The target was the translation elongation factor EFTu/EF1A C-terminal domain-containing protein from Paenibacillus.

Target sequence: MLEILAEINLLEETDGGMKRDGCSGMMPSFRVNDELIMCEILAADDQHQVFHRGKTYLVTIHLPYGEIFSDIIVPNYTFELNYGSRTVGKGTVINITQSKEKPK

Starting antibody Fv, with each chain numbered sequentially: VH: EVQLVQSGAEVKKPGESLKISCKGSGYDADESSIGWVRQMPGKGLEWMGLIFLGDSLIEYSPSFQGQVTISADKSITTAYLQWSSLKASDTAMYYCARRDLFGIPSYDSWGQGTLVTVSS VL: DIVMTQTPLSSPVTLGQPASISCRSSQSFVYSNGRYRISWLQQRPGQPPRLLIYENSNRASGVPDRFSGSGAGTDFTLKISRVEAEDVGVYYCMQLSEYPLTFGGGTKVEIK

Co-folded model of the target and the binder:
Amino acid sequence: MLEILAEINLLEETDGGMKRDGCSGMMPSFRVNDELIMCEILAADDQHQVFHRGKTYLVTIHLPYGEIFSDIIVPNYTFELNYGSRTVGKGTVINITQSKEKPK
Amino acid sequence: EVQLVQSGAEVKKPGESLKISCKGSGYDADESSIGWVRQMPGKGLEWMGLIFLGDSLIEYSPSFQGQVTISADKSITTAYLQWSSLKASDTAMYYCARRDLFGIPSYDSWGQGTLVTVSS
Amino acid sequence: DIVMTQTPLSSPVTLGQPASISCRSSQSFVYSNGRYRISWLQQRPGQPPRLLIYENSNRASGVPDRFSGSGAGTDFTLKISRVEAEDVGVYYCMQLSEYPLTFGGGTKVEIK
């Protein structure tokens, strides 16, 4: 498990983004090294935060298997958020807030 | 509004293959995760794994890894659970359940269940 | 894996009286925002499971207010303030914080 503090921006629908605004608790896929891994995006301050498309938000991201990529997911790393092959958002890692290796 | 309809009950012999289905309606497949849950006769619930319908990202419980195959056909909003070779110990009720990836962080919709009976 | 331990295994209750179901996790799973990804499910006889409570204390749509969830750390509780005949069934806690997702063993609520 890896937990990061990041800034994210969801794309406008006209730019290929989602059909609705995002929200705290949303689970797009996180792109790293051409792989998609699980993530959950949480608002830092407001559990009911709506993430409007086209705006930038400070968030916490939980990556249940992100520790596998802990040498890549570091401060200033830029990443995409996806549904399948479609990019719906992007972000930048600010800091690593938690790292826990999962038992095999 | 949201509905999950599972395929009908199955009676099988050990060694036979089986693929059961969970067809959804009332939601966007791209915004959904479908989980599979086993309930053995008279026993509790066991999480088997999940699939993200949007990108076919799959996670298995370690207890079921290599024992079953989870898959989906996104074009018809349908998830599948399949066995290549059934065992008598696979006799159970199998549920599918949906998590809205942009909503309530839990399984808020459940299928009616598919009873699988495997007897020699 | 996070092991979820439910007590009691069976809870016979007189109609109109309260019931309390306990769930303990083998490790903490609180997010940095202070939220717990624990749910409570109800399975009435012969029916699929139904979501009652999500994120520890939030009632799902259509769930009566006699159902409430609470807890912190590793100890969580589902309470039914006044048990009705329709509340007969098996109740499961479930954690959705770490994979694999895991259920408690279940608690049977029945009318005595």
């Amino acid at each position: 498990m890896l937990e990061i503090l990041a800034e994210i921006n969801l794309l406008e629908e006209t730019d290929g983004g989602m059909k609705r605004d995002g929200c705290s608790g949303m689970m797009p896929s996180f792109r790293v090294n051409d792989e998609l891994i699980m993530c959950e995006i949480l608002a830092a301050d407001d559990q009911h935060q709506v993430f409007h498309r086209g705006k930038t938000y400070l968030v916490t991201i939980h990556l249940p298997y992100g520790e596998i990529f802990s040498d890549i997911i570091v401060p200033n790393y830029t990443f995409e958020l996806n549904y399948g092959s479609r990019t719906v958002g992007k972000g930048t890692v600010i800091n690593i807030t938690q790292s826990k290796e999962k038992p095999k | 509004e949201v509905q999950l309809v599972q395929s009908g009950a199955e009676v099988k012999k050990p060694g036979e293959s089986l693929k059961i289905s969970c067809k959804g309606s009332g939601y966007d497949a791209d915004e959904s995760s479908i989980g599979w849950v086993r309930q053995m006769p008279g026993k509790g619930l066991e999480w088997m794994g999940l699939i993200f319908l949007g990108d076919s990202l799959i996670e298995y419980s370690p207890s079921f890894q290599g024992q079953v195959t989870i898959s989906a056909d996104k074009s018809i909003t349908t998830a599948y659970l399949q066995w290549s070779s059934l065992k008598a110990s696979d006799t159970a009720m199998y549920y599918c359940a949906r998590r809205d990836l942009f909503g309530i962080p839990s399984y808020d919709s459940w299928g009616q269940g598919t009873l699988v009976t495997v007897s020699s | 894996d996070i092991v979820m331990t439910q007590t009691p295994l069976s809870s016979p209750v007189t109609l109109g009286q309260p019931a309390s179901i306990s769930c303990r996790s083998s490790q903490s799973f609180v997010y940095s925002n202070g939220r717990y990804r624990i749910s409570w499910l109800q399975q009435r006889p012969g029916q699929p499971p139904r979501l009652l409570i999500y994120e520890n204390s939030n009632r799902a749509s259509g769930v009566p207010d006699r159902f409430s969830g609470s807890g912190a750390g590793t100890d969580f509780t589902l309470k039914i303030s006044r048990v009705e005949a329709e509340d007969v069934g098996v109740y499961y806690c479930m954690q959705l914080s770490e994979y694999p997702l895991t259920f408690g063993g279940g608690t049977k609520v029945e009318i005595k």

All structures and binding outcomes described here were predicted by computation, not measured.

## Variant 1: light V30L

Light V30L was a far better predicted binder than the starting design and became the incumbent. Neither valine nor leucine at this CDR-L1 position kept a steady contact with the target, so the contacts did not explain the gain. The larger side chain may have helped to seat the loop, where the neighbouring light Y31 and S32 did reach the target.

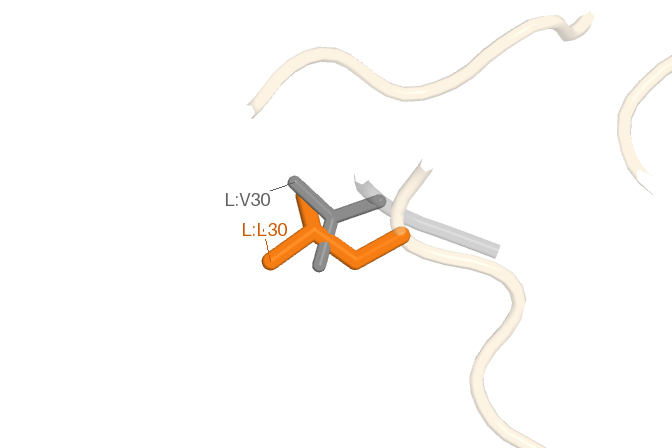
Light V30L, with the old side chain in gray and the new in orange; target residues, blue in close-ups, are too distant to appear here. The close-ups each come from a single predicted structure, whose polar contacts are dashed; the discussion ignores those that don't recur across predictions.

## Variant 2: light R37K

With light R37K, predicted binding was much weaker, and the incumbent stood. The CDR-L1 arginine formed a salt bridge with target E40, and so did the lysine. Contacts shifted elsewhere, including the loss of a hydrogen bond from light R35 to target Q47. Charge alone was apparently insufficient: the broad, planar guanidinium group of arginine may have fixed a geometry that lysine could not reproduce.

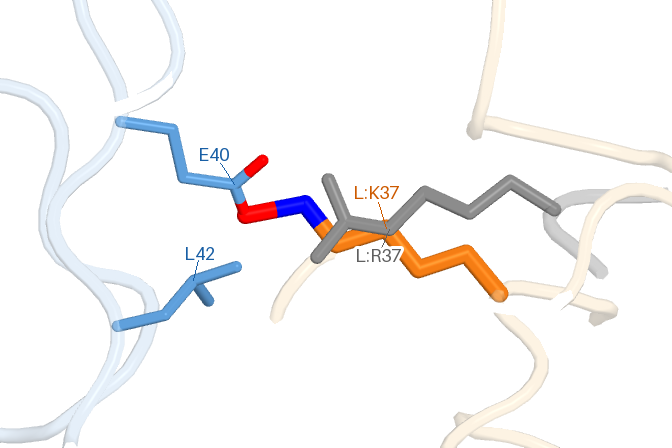
Light R37K beside target E40 and L42.

## Variant 3: light Y99E

Predicted affinity fell sharply with light Y99E, which was discarded. The CDR-L3 tyrosine lay against target M38, P64 and Y65, and its backbone hydrogen-bonded to target K102. Glutamate only grazed M38 and Y65, and the adjacent light E98 lost its salt bridge to target K100. A carboxylate was probably a poor substitute for a ring on this largely nonpolar surface.

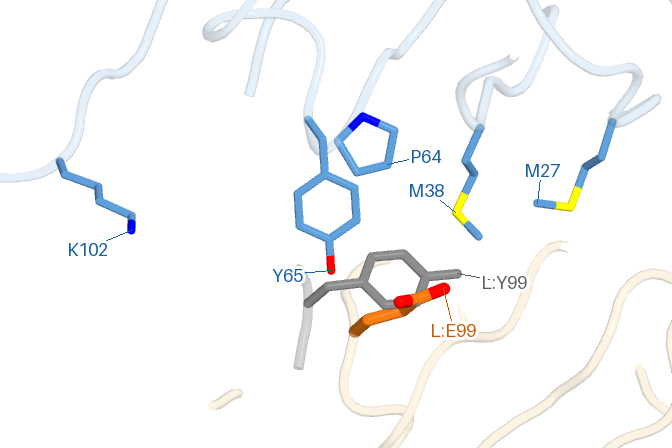
Light Y99E with target M27, M38, P64, Y65 and K102.

## Variant 4: heavy E31D

Heavy E31D was a poorer predicted binder than the incumbent and was not kept. In CDR-H1, glutamate paired with target R20 while also touching and hydrogen-bonding to target Y83. Aspartate, shorter by a methylene group, preserved only the salt bridge. New contacts elsewhere did not compensate, which suggested that reach mattered here as well as charge.

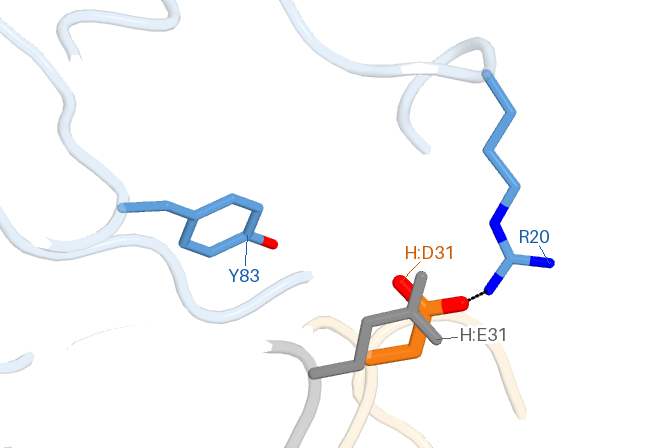
Heavy E31D beside target R20 and Y83.

## Variant 5: light S32H

The calculation strongly disfavored light S32H, so serine stayed. Its small hydroxyl-bearing side chain sat in CDR-L1, where the residue hydrogen-bonded to target E3 and H62. Histidine made neither bond and leaned on target L42 instead. Although imidazole can donate and accept hydrogen bonds, it was probably too bulky to do so from the same spot.

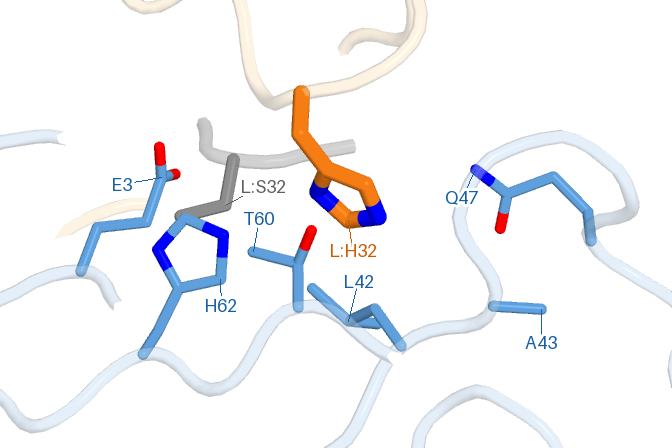
Light S32H among target E3, L42, A43, Q47, T60 and H62.

## Variant 6: heavy F102G

Heavy F102G was expected to reduce affinity and was set aside. The CDR-H3 phenylalanine nestled among target M18, R20, C23, M26 and Y83, whereas glycine made only glancing contact with that patch. Removing the ring presumably left nonpolar surface uncovered, and glycine may also have made the loop more flexible and costlier to order.

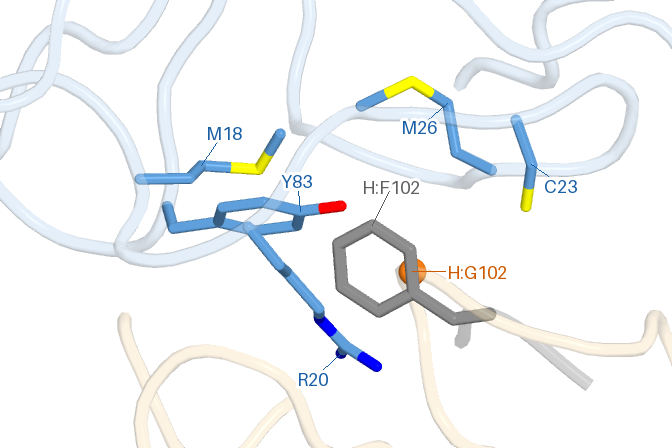
Heavy F102G with target M18, R20, C23, M26 and Y83.

## Variant 7: heavy F52I

Heavy F52I gave a far poorer predicted binder, leaving the incumbent in place. Phenylalanine in CDR-H2 rested on target M38, but isoleucine scarcely reached it, and heavy E59 lost its contact with the same methionine. Aromatic rings pair well with the polarizable sulfur of methionine, and a shorter, branched side chain seemed unable to stand in despite being hydrophobic.

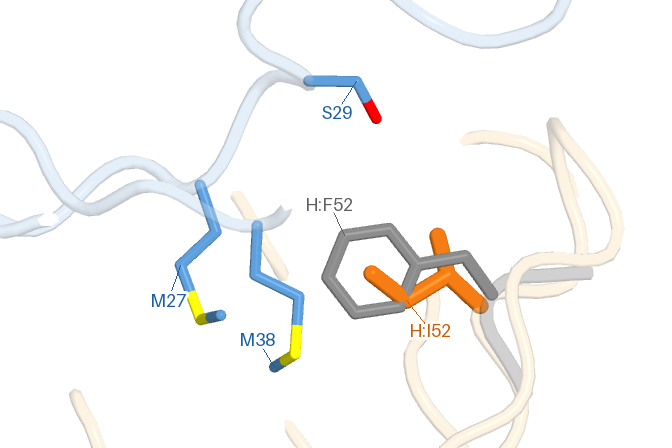
Heavy F52I near target M27, S29 and M38.

## Variant 8: heavy D55K

Predicted binding was much weaker with heavy D55K, and the mutation was dropped. The CDR-H2 aspartate hydrogen-bonded to target S29 and touched target L36. Lysine retained a bond to S29 but lost L36, while heavy L57 came away from target I37. Either its length or its positive charge could have unsettled the loop; this variant did not separate the two.

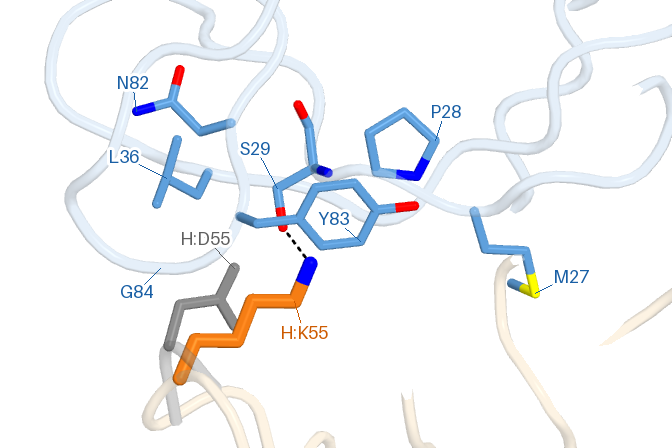
Heavy D55K with nearby target residues, including S29, L36, N82 and G84.

## Variant 9: heavy F52Y

Predicted affinity rose with heavy F52Y, which joined light V30L in the incumbent. Tyrosine lay against target M38 as phenylalanine had, preserving the aromatic contact that isoleucine could not supply. Elsewhere, heavy D30 gained a salt bridge to target R86. The added hydroxyl had no evident hydrogen-bond partner on the target, so its benefit may have been indirect.

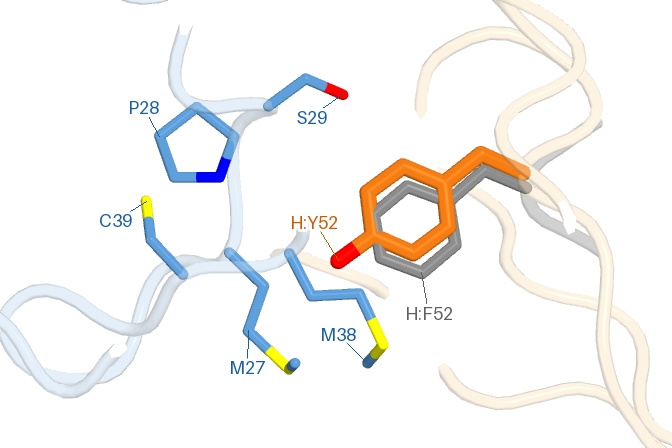
Heavy F52Y with target M27, P28, S29, M38 and C39.

## Variant 10: heavy D55N

Heavy D55N was favored by the calculation and was carried forward. In the incumbent, aspartate hydrogen-bonded to target S29 and N82 and touched target L36. Asparagine kept S29 and L36, gave up N82, and settled against target G84 with a hydrogen bond to its backbone. The salt bridge from heavy D30 to target R86 disappeared.

Unlike aspartate, asparagine can donate side-chain hydrogen bonds, and unlike lysine it does so with little change in size. That combination plausibly suited the site.

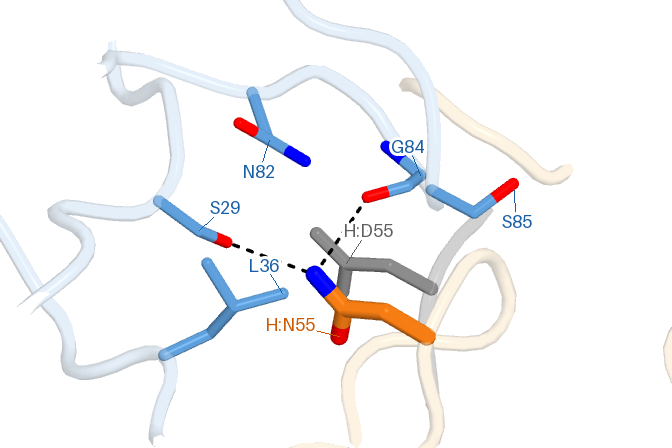
Heavy D55N among target S29, L36, N82, G84 and S85.

## Variant 11: light E98W

Light E98W left predicted affinity essentially unchanged and was not adopted. The CDR-L3 glutamate formed a salt bridge with target K100, whereas tryptophan lay against target M1. The new nonpolar contact may have roughly repaid the lost ion pair, or neither may have contributed much.

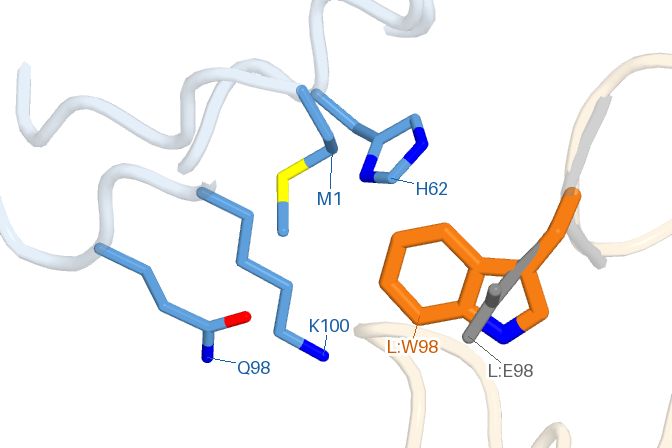
Light E98W with target M1, H62, Q98 and K100.

## Variant 12: heavy E59F

Heavy E59F was expected to reduce affinity greatly, and glutamate was retained. In CDR-H2 it touched target M38 and Y65; phenylalanine touched both and added target I37. However, heavy Y52 and L57 lost their hold on target M38, and heavy F102 lost target C23. The new ring appeared to win its place by displacing neighbours that were already well seated.

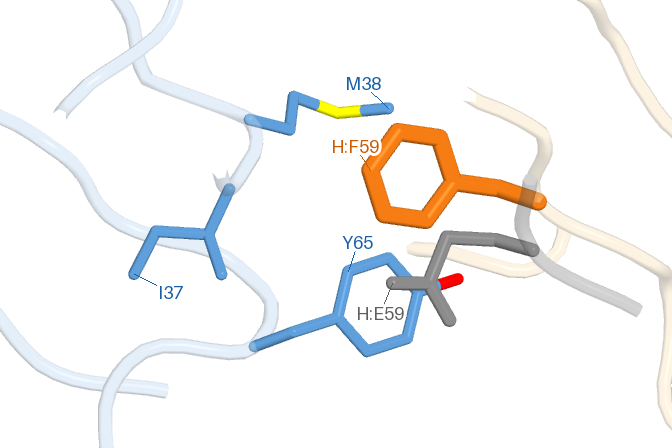
Heavy E59F beside target I37, M38 and Y65.

## Variant 13: light Y31F

With light Y31F, predicted binding was about the same, and the incumbent remained. Both rings at this CDR-L1 position lay against target E40, L42 and H62, but only tyrosine hydrogen-bonded to E40. The hydroxyl thus seemed dispensable, perhaps because target E40 still had charged partners in light R37 and heavy R99.

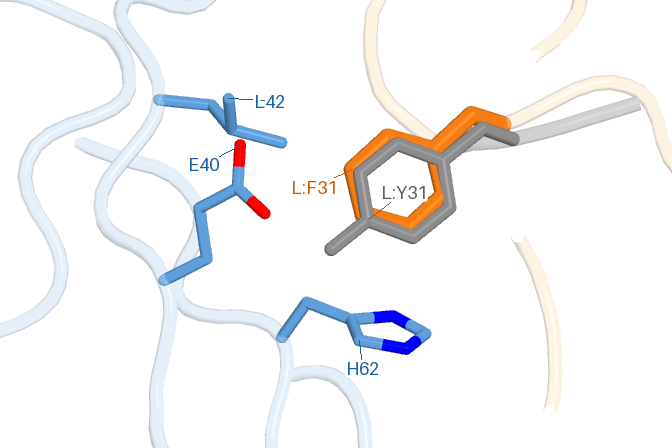
Light Y31F with target E40, L42 and H62.

## Variant 14: light R37K

Light R37K, now made in an incumbent carrying heavy F52Y + heavy D55N, was a poorer predicted binder and was rejected. Lysine again preserved the salt bridge to target E40, but light Y31 no longer rested against that glutamate, and light S32 lost its hydrogen bond to target H62. In both backgrounds other CDR-L1 contacts suffered, consistent with arginine helping to organize the loop.

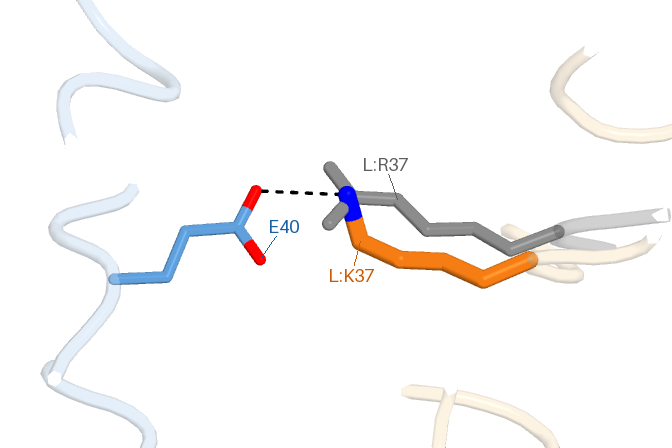
Light R37K beside target E40.

## Variant 15: light Y99E

Light Y99E, also repeated in the newer background, was strongly disfavored by the calculation and was not kept. The incumbent's tyrosine covered target M38, P64 and Y65. The variant could not be placed reliably on the target, so its contacts were unknown, though the result agreed with the earlier inference that this patch preferred a ring to a carboxylate.

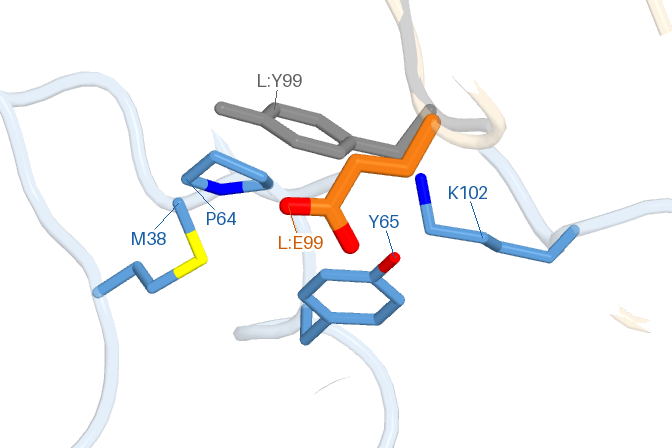
Light Y99E, laid onto the earlier design's pose, with target M38, P64, Y65 and K102.

## Variant 16: heavy L57A

Predicted affinity fell steeply with heavy L57A, and the incumbent was unchanged. The CDR-H2 leucine spanned target L36, I37 and M38, a hydrophobic stretch of strand. No dependable bound structure emerged for the variant, but the methyl group of alanine was probably too small to cover that surface.

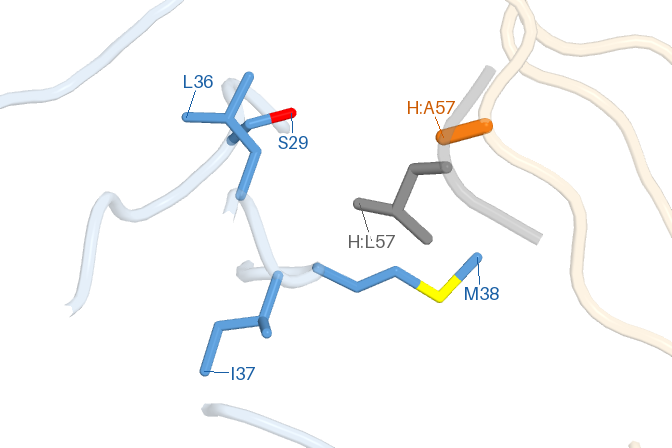
Heavy L57A with target S29, L36, I37 and M38.

## The resulting design

The best design was light V30L + heavy F52Y + heavy D55N. It was a far better predicted binder than the starting antibody, and its interface was modelled with confidence.

Final sequence: VH: EVQLVQSGAEVKKPGESLKISCKGSGYDADESSIGWVRQMPGKGLEWMGLIYLGNSLIEYSPSFQGQVTISADKSITTAYLQWSSLKASDTAMYYCARRDLFGIPSYDSWGQGTLVTVSS VL: DIVMTQTPLSSPVTLGQPASISCRSSQSFLYSNGRYRISWLQQRPGQPPRLLIYENSNRASGVPDRFSGSGAGTDFTLKISRVEAEDVGVYYCMQLSEYPLTFGGGTKVEIK

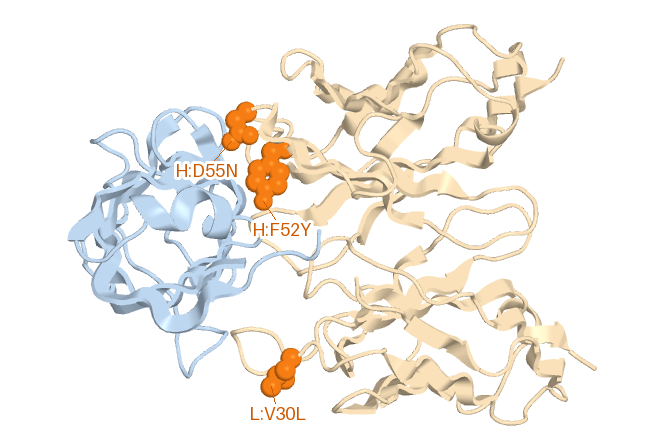
The final complex, with the target in pale blue, the binder in pale orange and the side chains changed from the start as orange spheres.

The predictions favored well-fitted cover for the target's nonpolar surfaces. Around target M38, this meant an aromatic ring at heavy 52, preferably tyrosine, with leucine at heavy 57 and tyrosine at light 99. Phenylalanine at heavy 102 served the patch around target M18, M26 and Y83, while either tyrosine or phenylalanine sufficed at light 31. Leucine was preferred to valine at light 30 despite making no steady contact.

At polar sites, the predictions favored particular shapes: arginine at light 37 facing target E40, glutamate at heavy 31 facing target R20, serine at light 32 for target E3 and H62, and asparagine at heavy 55 for target S29 and the G84 backbone. Light 98 tolerated both glutamate and tryptophan.

The changes to avoid, by the same predictions, were trimming the nonpolar anchors, placing an acid at light 99 or lysine at heavy 55, and fitting a ring into light 32 or heavy 59. Even swaps that preserved both charge and salt bridge, at light 37 and heavy 31, were expected to cost affinity.